Interviewer: What surface of the target does this nanobody cover?

Designer: A patch of helices, strands and loops on a Eubacteriales transcriptional regulator, an effector binding domain protein. It mixes aromatic and aliphatic side chains with charged ones. All structures and binding effects here are predicted from modelled interfaces, not measured.

Interviewer: The target sequence is: MDYEIVTLPEKKAAGITARTNNHAPDMGSVIGGLWERFYARGIYASIPADRRGWVLGIYSNYESDENGDYDMTAACEVTDTAGIPEHLSLCTIPAGRYAKFVVKGDVQQALVQFWTELWSLDLKRAFRADFEEYHGIEGRDAEIHVYIGLKE

The starting nanobody, our first template, is: QVQLVESGGGVVQPGRSLRLSCAASGSVDSIRYMGWYRQAPGKQRELVASINVKRGTKNYADSVKGRFTISRDNSKNTMYLQMNSLKPEDTAVYYCYALIVSISGYYGSAPKEYWGQGTQVTVSS

Folding the sequences together gives this model.
Amino acid sequence: MDYEIVTLPEKKAAGITARTNNHAPDMGSVIGGLWERFYARGIYASIPADRRGWVLGIYSNYESDENGDYDMTAACEVTDTAGIPEHLSLCTIPAGRYAKFVVKGDVQQALVQFWTELWSLDLKRAFRADFEEYHGIEGRDAEIHVYIGLKE
Amino acid sequence: QVQLVESGGGVVQPGRSLRLSCAASGSVDSIRYMGWYRQAPGKQRELVASINVKRGTKNYADSVKGRFTISRDNSKNTMYLQMNSLKPEDTAVYYCYALIVSISGYYGSAPKEYWGQGTQVTVSS
């Protein structure tokens, strides 16, 4: 897999969070339920449009590595936290170095393949925050930018 | 492109009923969620009810549970909101909403949202 190393500033996001791990039998229903609630319960629409950036899937608060518990947050990047509904979780993506991957295709198939291949790569991952940035859907062709936080 | 047209608003007394309709046209096969939002003067727009177009799963705001029912006629691409036992606090502009997303097990998607023009509901004695 090809990637670019980039330096990102701190980002803020607002959304809803659940905790799971990659070995839990219910991980798929936890994460899928989070996205269902994000759209069906008006979480996305409740964030003021003039503050909404990209829709993000954020992996954070790692217990250890990809084998431990982590938080999954379904969110929008926000330019300002003022006026965000109080019941939403606020998440901070730390500034730092990231490996940026561009993933294209059907969302489910492409991202499953991406994560499977990533776990076999020897990256110096920090396990602080990783995120998926959703750039658009035209039919079944999605473009997702995946940022993997690096040590240092 | 999706177009949404609401109808059925009006002025009613407390305790009475109204039925809102929203006709969708254009690229309707891609719509994943439809719903009703409302906005009272000086307040933020809030979700009233939503429906997952594929699964039929419905969601309601706590303030309307048991009084409002959302439904959809797939053959006419029309969504309805049956509003019973109306209260003065239900007074608002009601907006039809449609959302195009691809939902997958572990992953989100970039949404496209569409809004109707709004229809006024006024509940007063």

Numbering runs sequentially along each chain, with no antibody scheme. What does N52L+Y107N+A110G do?

Designer: The model finds it far less likely to bind. In the template, N52 in CDR2 hydrogen-bonds to target E36. In CDR3, Y107 rests against target V107, L111, V112 and W115, and A110 against target Y134 and G136. The mutant has no reliable placement. Losing aromatic bulk may hurt, but the mutations' effects cannot be separated.

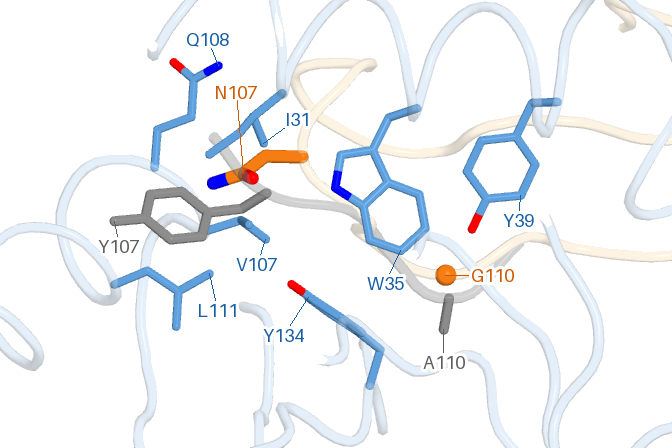
Y107N+A110G near target V107, L111 and Y134, with old side chains gray, new ones orange and target residues blue. Here and below, any dashes link polar atoms that lie close in one sampled model; the description keeps to bonds found in a majority of the models.

Interviewer: And G105E+Y106F+G108P, all in CDR3?

Designer: That is more likely to bind, by the model, and becomes the template. E105 hydrogen-bonds to target Q108, which glycine only grazes. F106 keeps tyrosine's contacts with target M27, G28 and I31. P108 trades a backbone hydrogen bond to target Y134 for packing against that ring and target W35, while binder S109 loses its bond to target Y39. Replacing glycines may also stiffen the loop.

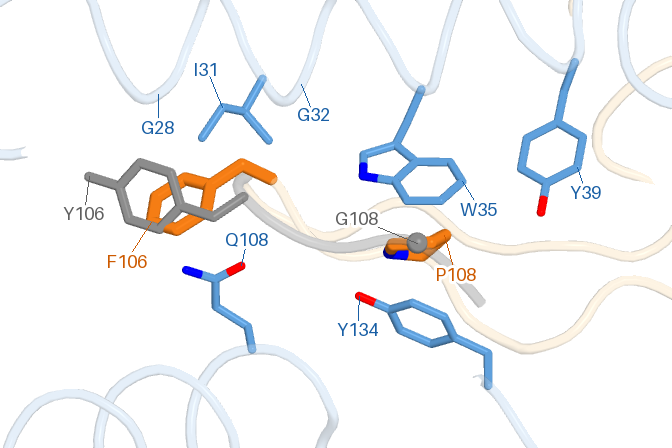
Y106F+G108P beside target I31, W35, Q108 and Y134.

Interviewer: What about S30R in CDR1?

Designer: Predicted binding is about as likely as before, so the template stays. Serine has no lasting contact, whereas arginine forms a salt bridge with target E138, without evident benefit.

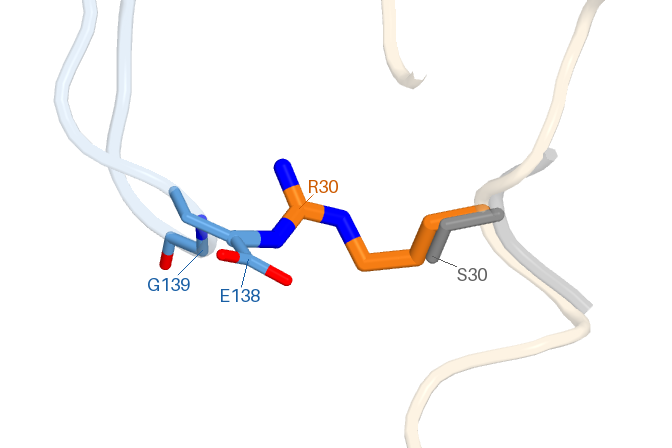
S30R beside target E138 and G139.

Interviewer: And S30R+R55S+I103L?

Designer: This design is more likely to bind in the model, and all its mutations carry forward. R30 again pairs with target E138, and position 55 in CDR2 has no stable contact either way. In CDR3, leucine moves position 103's packing from target W35 to Y39. Binder F106 and A110 gain backbone hydrogen bonds to target W35 and G136, respectively. No single mutation can take the credit.

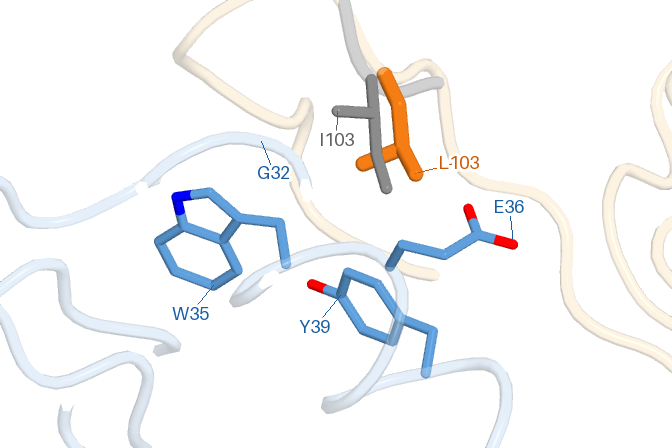
I103L near target W35 and Y39.

Interviewer: How does F106D+A110W+E113A fare?

Designer: It is much less likely to bind, by the model, which cannot place it confidently. It puts charge where F106 meets nonpolar target M27, I31 and V112, enlarges A110 beside target Y134, and removes E113's salt bridge to target R52. Any could contribute.

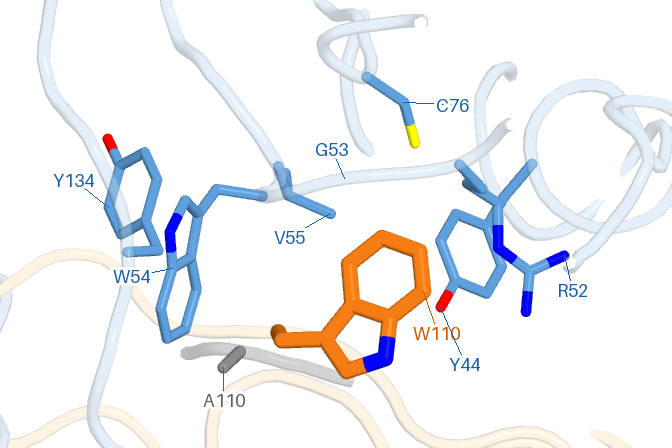
A110W laid onto the template's pose, near target W54, V55 and Y134.

Interviewer: What happens with L99A in CDR3?

Designer: Modelled binding becomes far less likely. Leucine lies against target Y39 and Y44, while alanine makes no lasting contact. The binder shifts, and its R30 loses the salt bridge. Leucine's reach seems to help seat the nanobody.

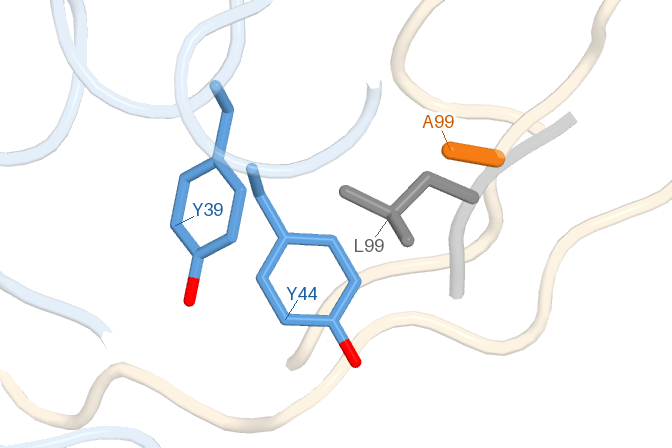
L99A beside target Y39 and Y44.

Interviewer: And E105G, restoring the starting residue?

Designer: Less likely to bind, the model says. Glutamate touches target G28 and bonds through its backbone to target Q108, which glycine merely brushes. This suggests E105 contributes, perhaps by steadying the loop, and it stays.

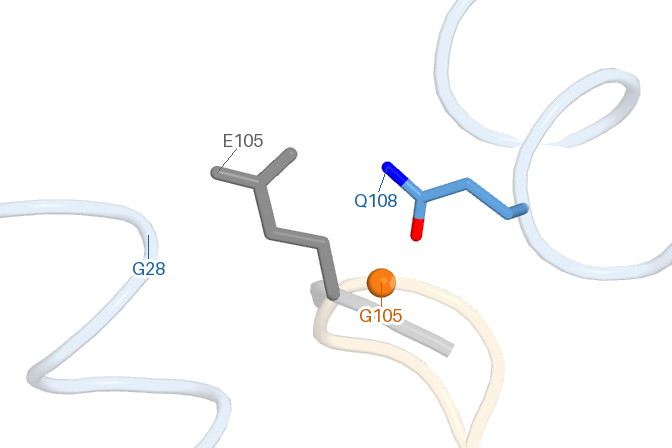
E105G near target G28 and Q108.

Interviewer: What does F106R do?

Designer: It makes predicted binding much less likely. Phenylalanine covers target M27, G28, I31 and V112, whereas arginine only skims target N22 and M27 as the binder moves. That greasy patch probably accommodates charge poorly.

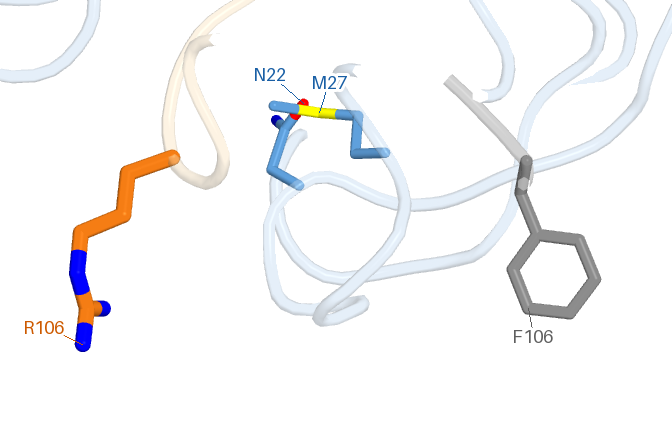
F106R near target N22 and M27, with the template laid onto the new pose.

Interviewer: And S104D, in the same loop?

Designer: By the model, it is far less likely to bind. Serine hydrogen-bonds to target Q108, but aspartate finds no stable partner. The pose changes, separating binder L103 from target Y39 and binder F106 from target I31. A small neutral side chain may fit better here.

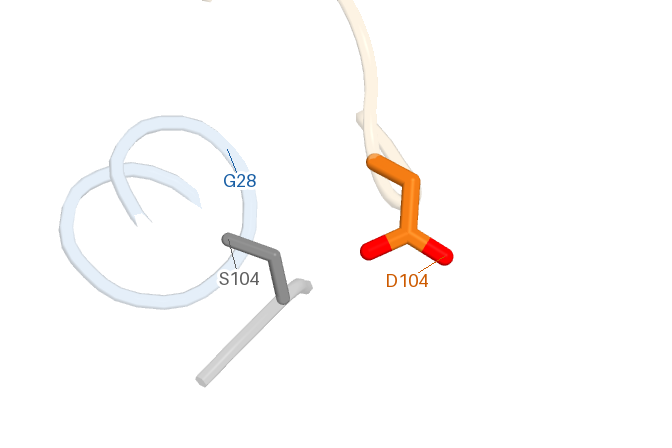
S104D near target G28, with the template laid onto the new pose.

Interviewer: How about P111G, further along CDR3?

Designer: The predicted chance of binding falls sharply. Proline nestles against target Y39, Y44 and V55, while glycine hardly reaches the tyrosines, and binder A110 loses its backbone bond to target G136. Proline probably supplies both nonpolar surface and rigidity.

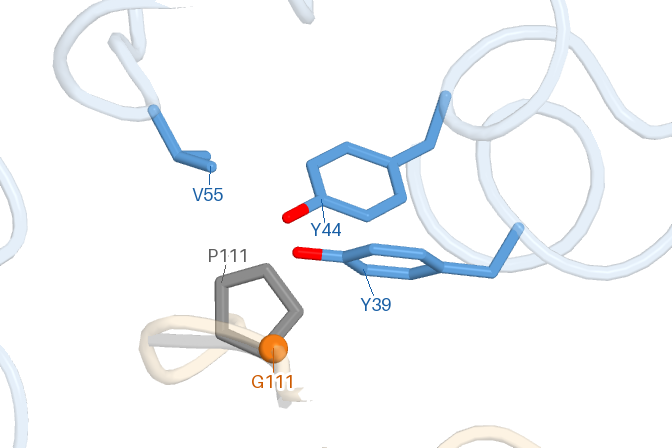
P111G beside target Y39, Y44 and V55.

Interviewer: What about R32K+N52D+Y97F, spanning the three CDRs?

Designer: That design is much less likely to bind in the model. Position 32 loses a faint contact with target E36, and position 52 its hydrogen bond there. As the binder shifts, position 97 moves from target A45 to Y39 and A40. Repulsion between binder D52 and target E36 is plausible, though not isolated.

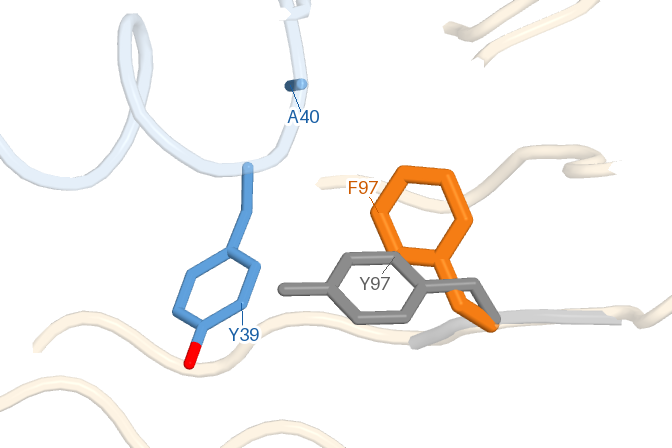
Y97F near target Y39 and A40, with the template laid onto the new pose.

Interviewer: And R30I+Y33R+S109Q?

Designer: Binding is far less likely, by the model, and no dependable pose emerges. In the template, R30 pairs with target E138, and S109 hydrogen-bonds to the backbone of target I137. Y33 in CDR1 bonds to target E36 while covering target Y39 and A40, a double role that arginine may struggle to fill, though the other mutations could matter as much.

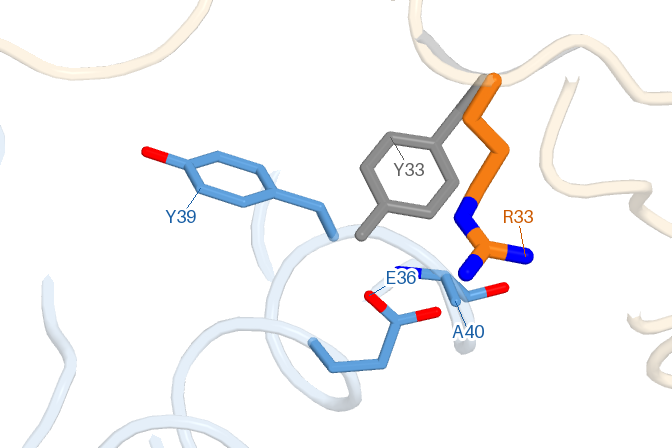
Y33R laid onto the template's pose, near target E36, Y39 and A40.

Interviewer: What comes of Y33L+S50D+Y97F?

Designer: A design predicted to be much less likely to bind. Y33's hydrogen bond to target E36 goes, as do the bond from S50 in CDR2 to target A40's backbone and Y97's packing against target A45. The replacements make only glancing contact. Each removes a hydroxyl, but which matters most is unresolved.

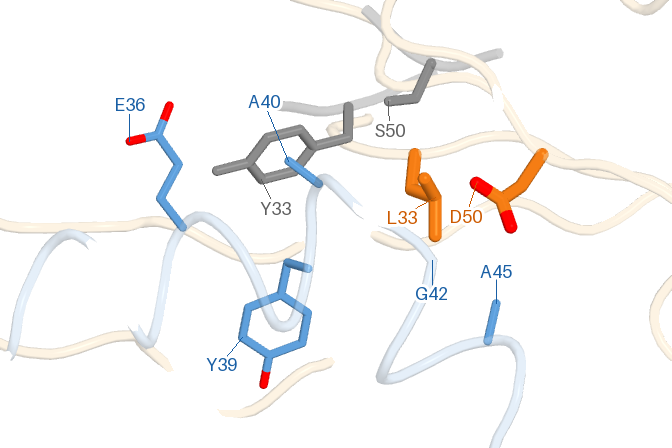
Y33L+S50D near target E36, Y39, A40 and A45.

Interviewer: And S109V alone?

Designer: The model makes it far less likely to bind. Valine touches target V107 and G136, but lacks serine's hydroxyl for bonding to target I137's backbone. Binder L103, F106 and A110 also lose contacts, so that bond may organize the loop.

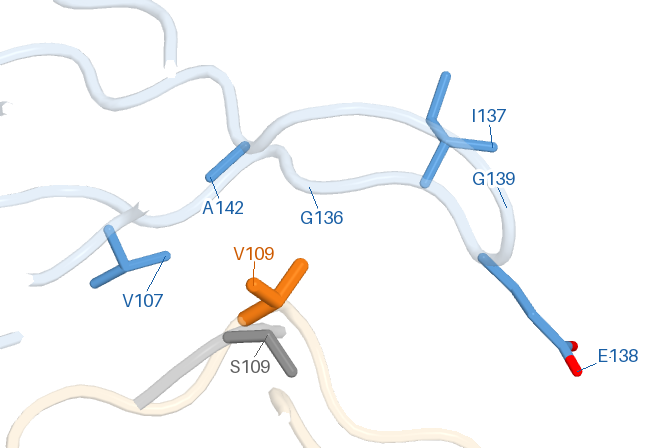
S109V beside target V107, G136 and I137.

Interviewer: What does L99H give?

Designer: A much lower predicted likelihood of binding. Leucine's contacts with target Y39 and Y44 give way to an uncertain placement. Histidine's flat, polar ring presumably suits that spot less than an aliphatic chain does.

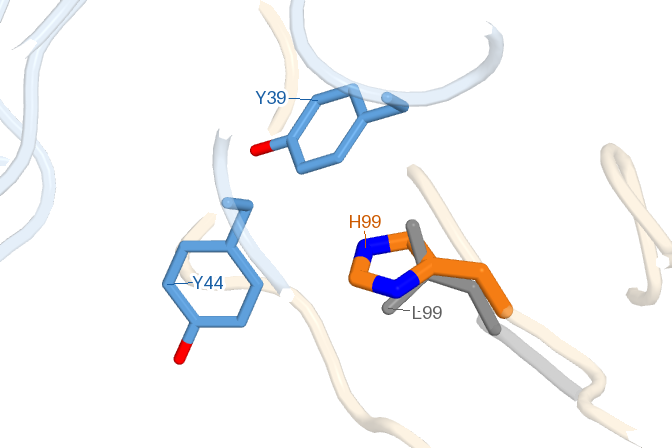
L99H near target Y39 and Y44.

Interviewer: And S50D+L103F+P111F?

Designer: Far less likely to bind, according to the model. S50's hydroxyl, bonded to target A40, disappears, and large rings replace L103 and P111, both lying against target Y39. Crowding is possible, but without a trustworthy pose the cause remains open.

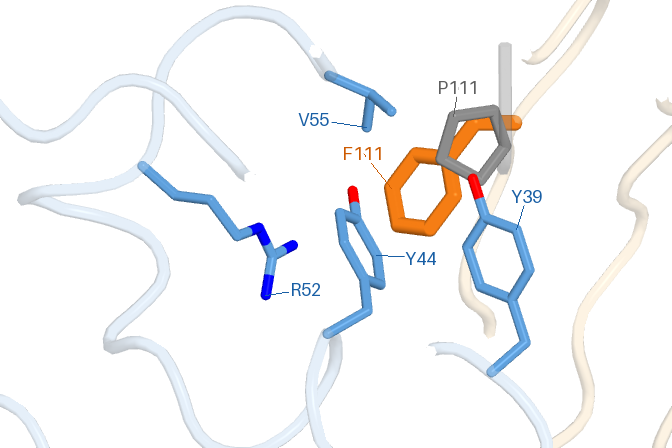
P111F laid onto the template's pose, near target Y39, Y44 and V55.

Interviewer: How about Y97I+L99Y+P111A?

Designer: Its modelled chance of binding drops steeply. These mutations reshape the CDR3 face that meets target Y39, Y44, A45 and V55, and no convincing pose results. That fits the sensitivity of positions 99 and 111 without singling out either.

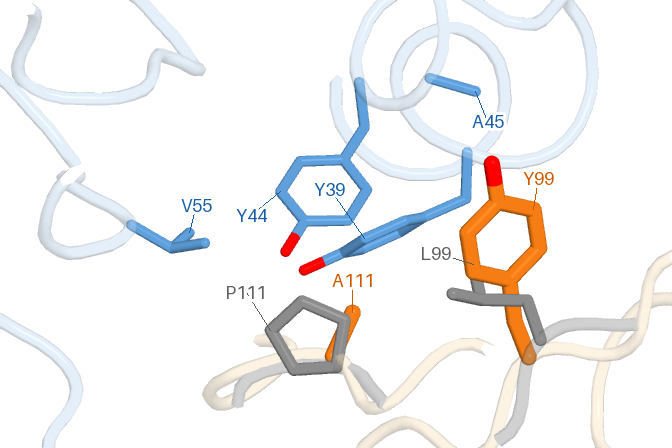
L99Y+P111A near target Y39, Y44, A45 and V55.

Interviewer: And A110R?

Designer: It is more likely to bind, by the model, and becomes the template. Alanine touches target Y134 and I137, whereas arginine reaches target W54 and keeps the backbone bond to target G136. Its long, positively charged side chain may suit tryptophan's electron-rich ring.

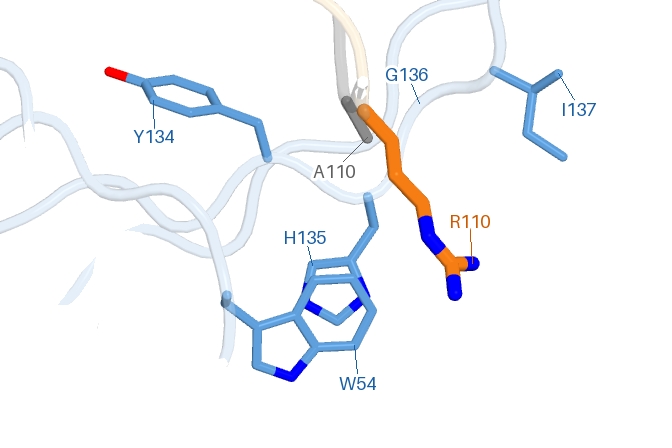
A110R beside target W54, Y134, G136 and I137.

Interviewer: Which design is best overall?

Designer: The one carrying S30R+R55S+I103L+G105E+Y106F+G108P+A110R, predicted to be far more likely to bind than the start.

Its sequence is: QVQLVESGGGVVQPGRSLRLSCAASGSVDRIRYMGWYRQAPGKQRELVASINVKSGTKNYADSVKGRFTISRDNSKNTMYLQMNSLKPEDTAVYYCYALIVSLSEFYPSRPKEYWGQGTQVTVSS

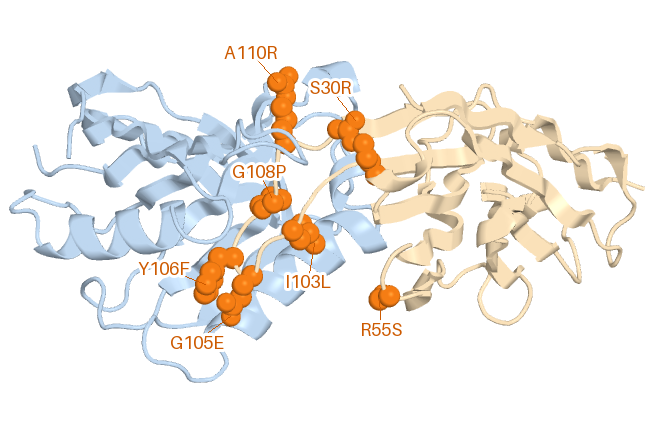
The whole final complex, with the target pale blue, the binder pale orange and side chains that differ from the start as orange spheres.

Interviewer: So what does this target want from a binder?

Designer: The predictions favor a CDR3 with closely fitted nonpolar side chains: leucine at 99 and proline at 111 around target Y39 and Y44, and an aromatic ring at 106 against target M27 and I31. They prefer serine to aspartate at 104 and to valine at 109, glutamate to glycine at 105, and arginine to alanine at 110.

The favored design also has hydrogen-bonding side chains at 33, 50 and 52, packing from L103, Y107 and P108, and salt bridges from R30 and E113. Support for these comes only from contacts and combined mutations, and S30R alone makes little difference.

The predictions argue against charge at 106, a smaller or more polar residue at 99, glycine at 111, and changes that disturb CDR3's backbone bond to target G136.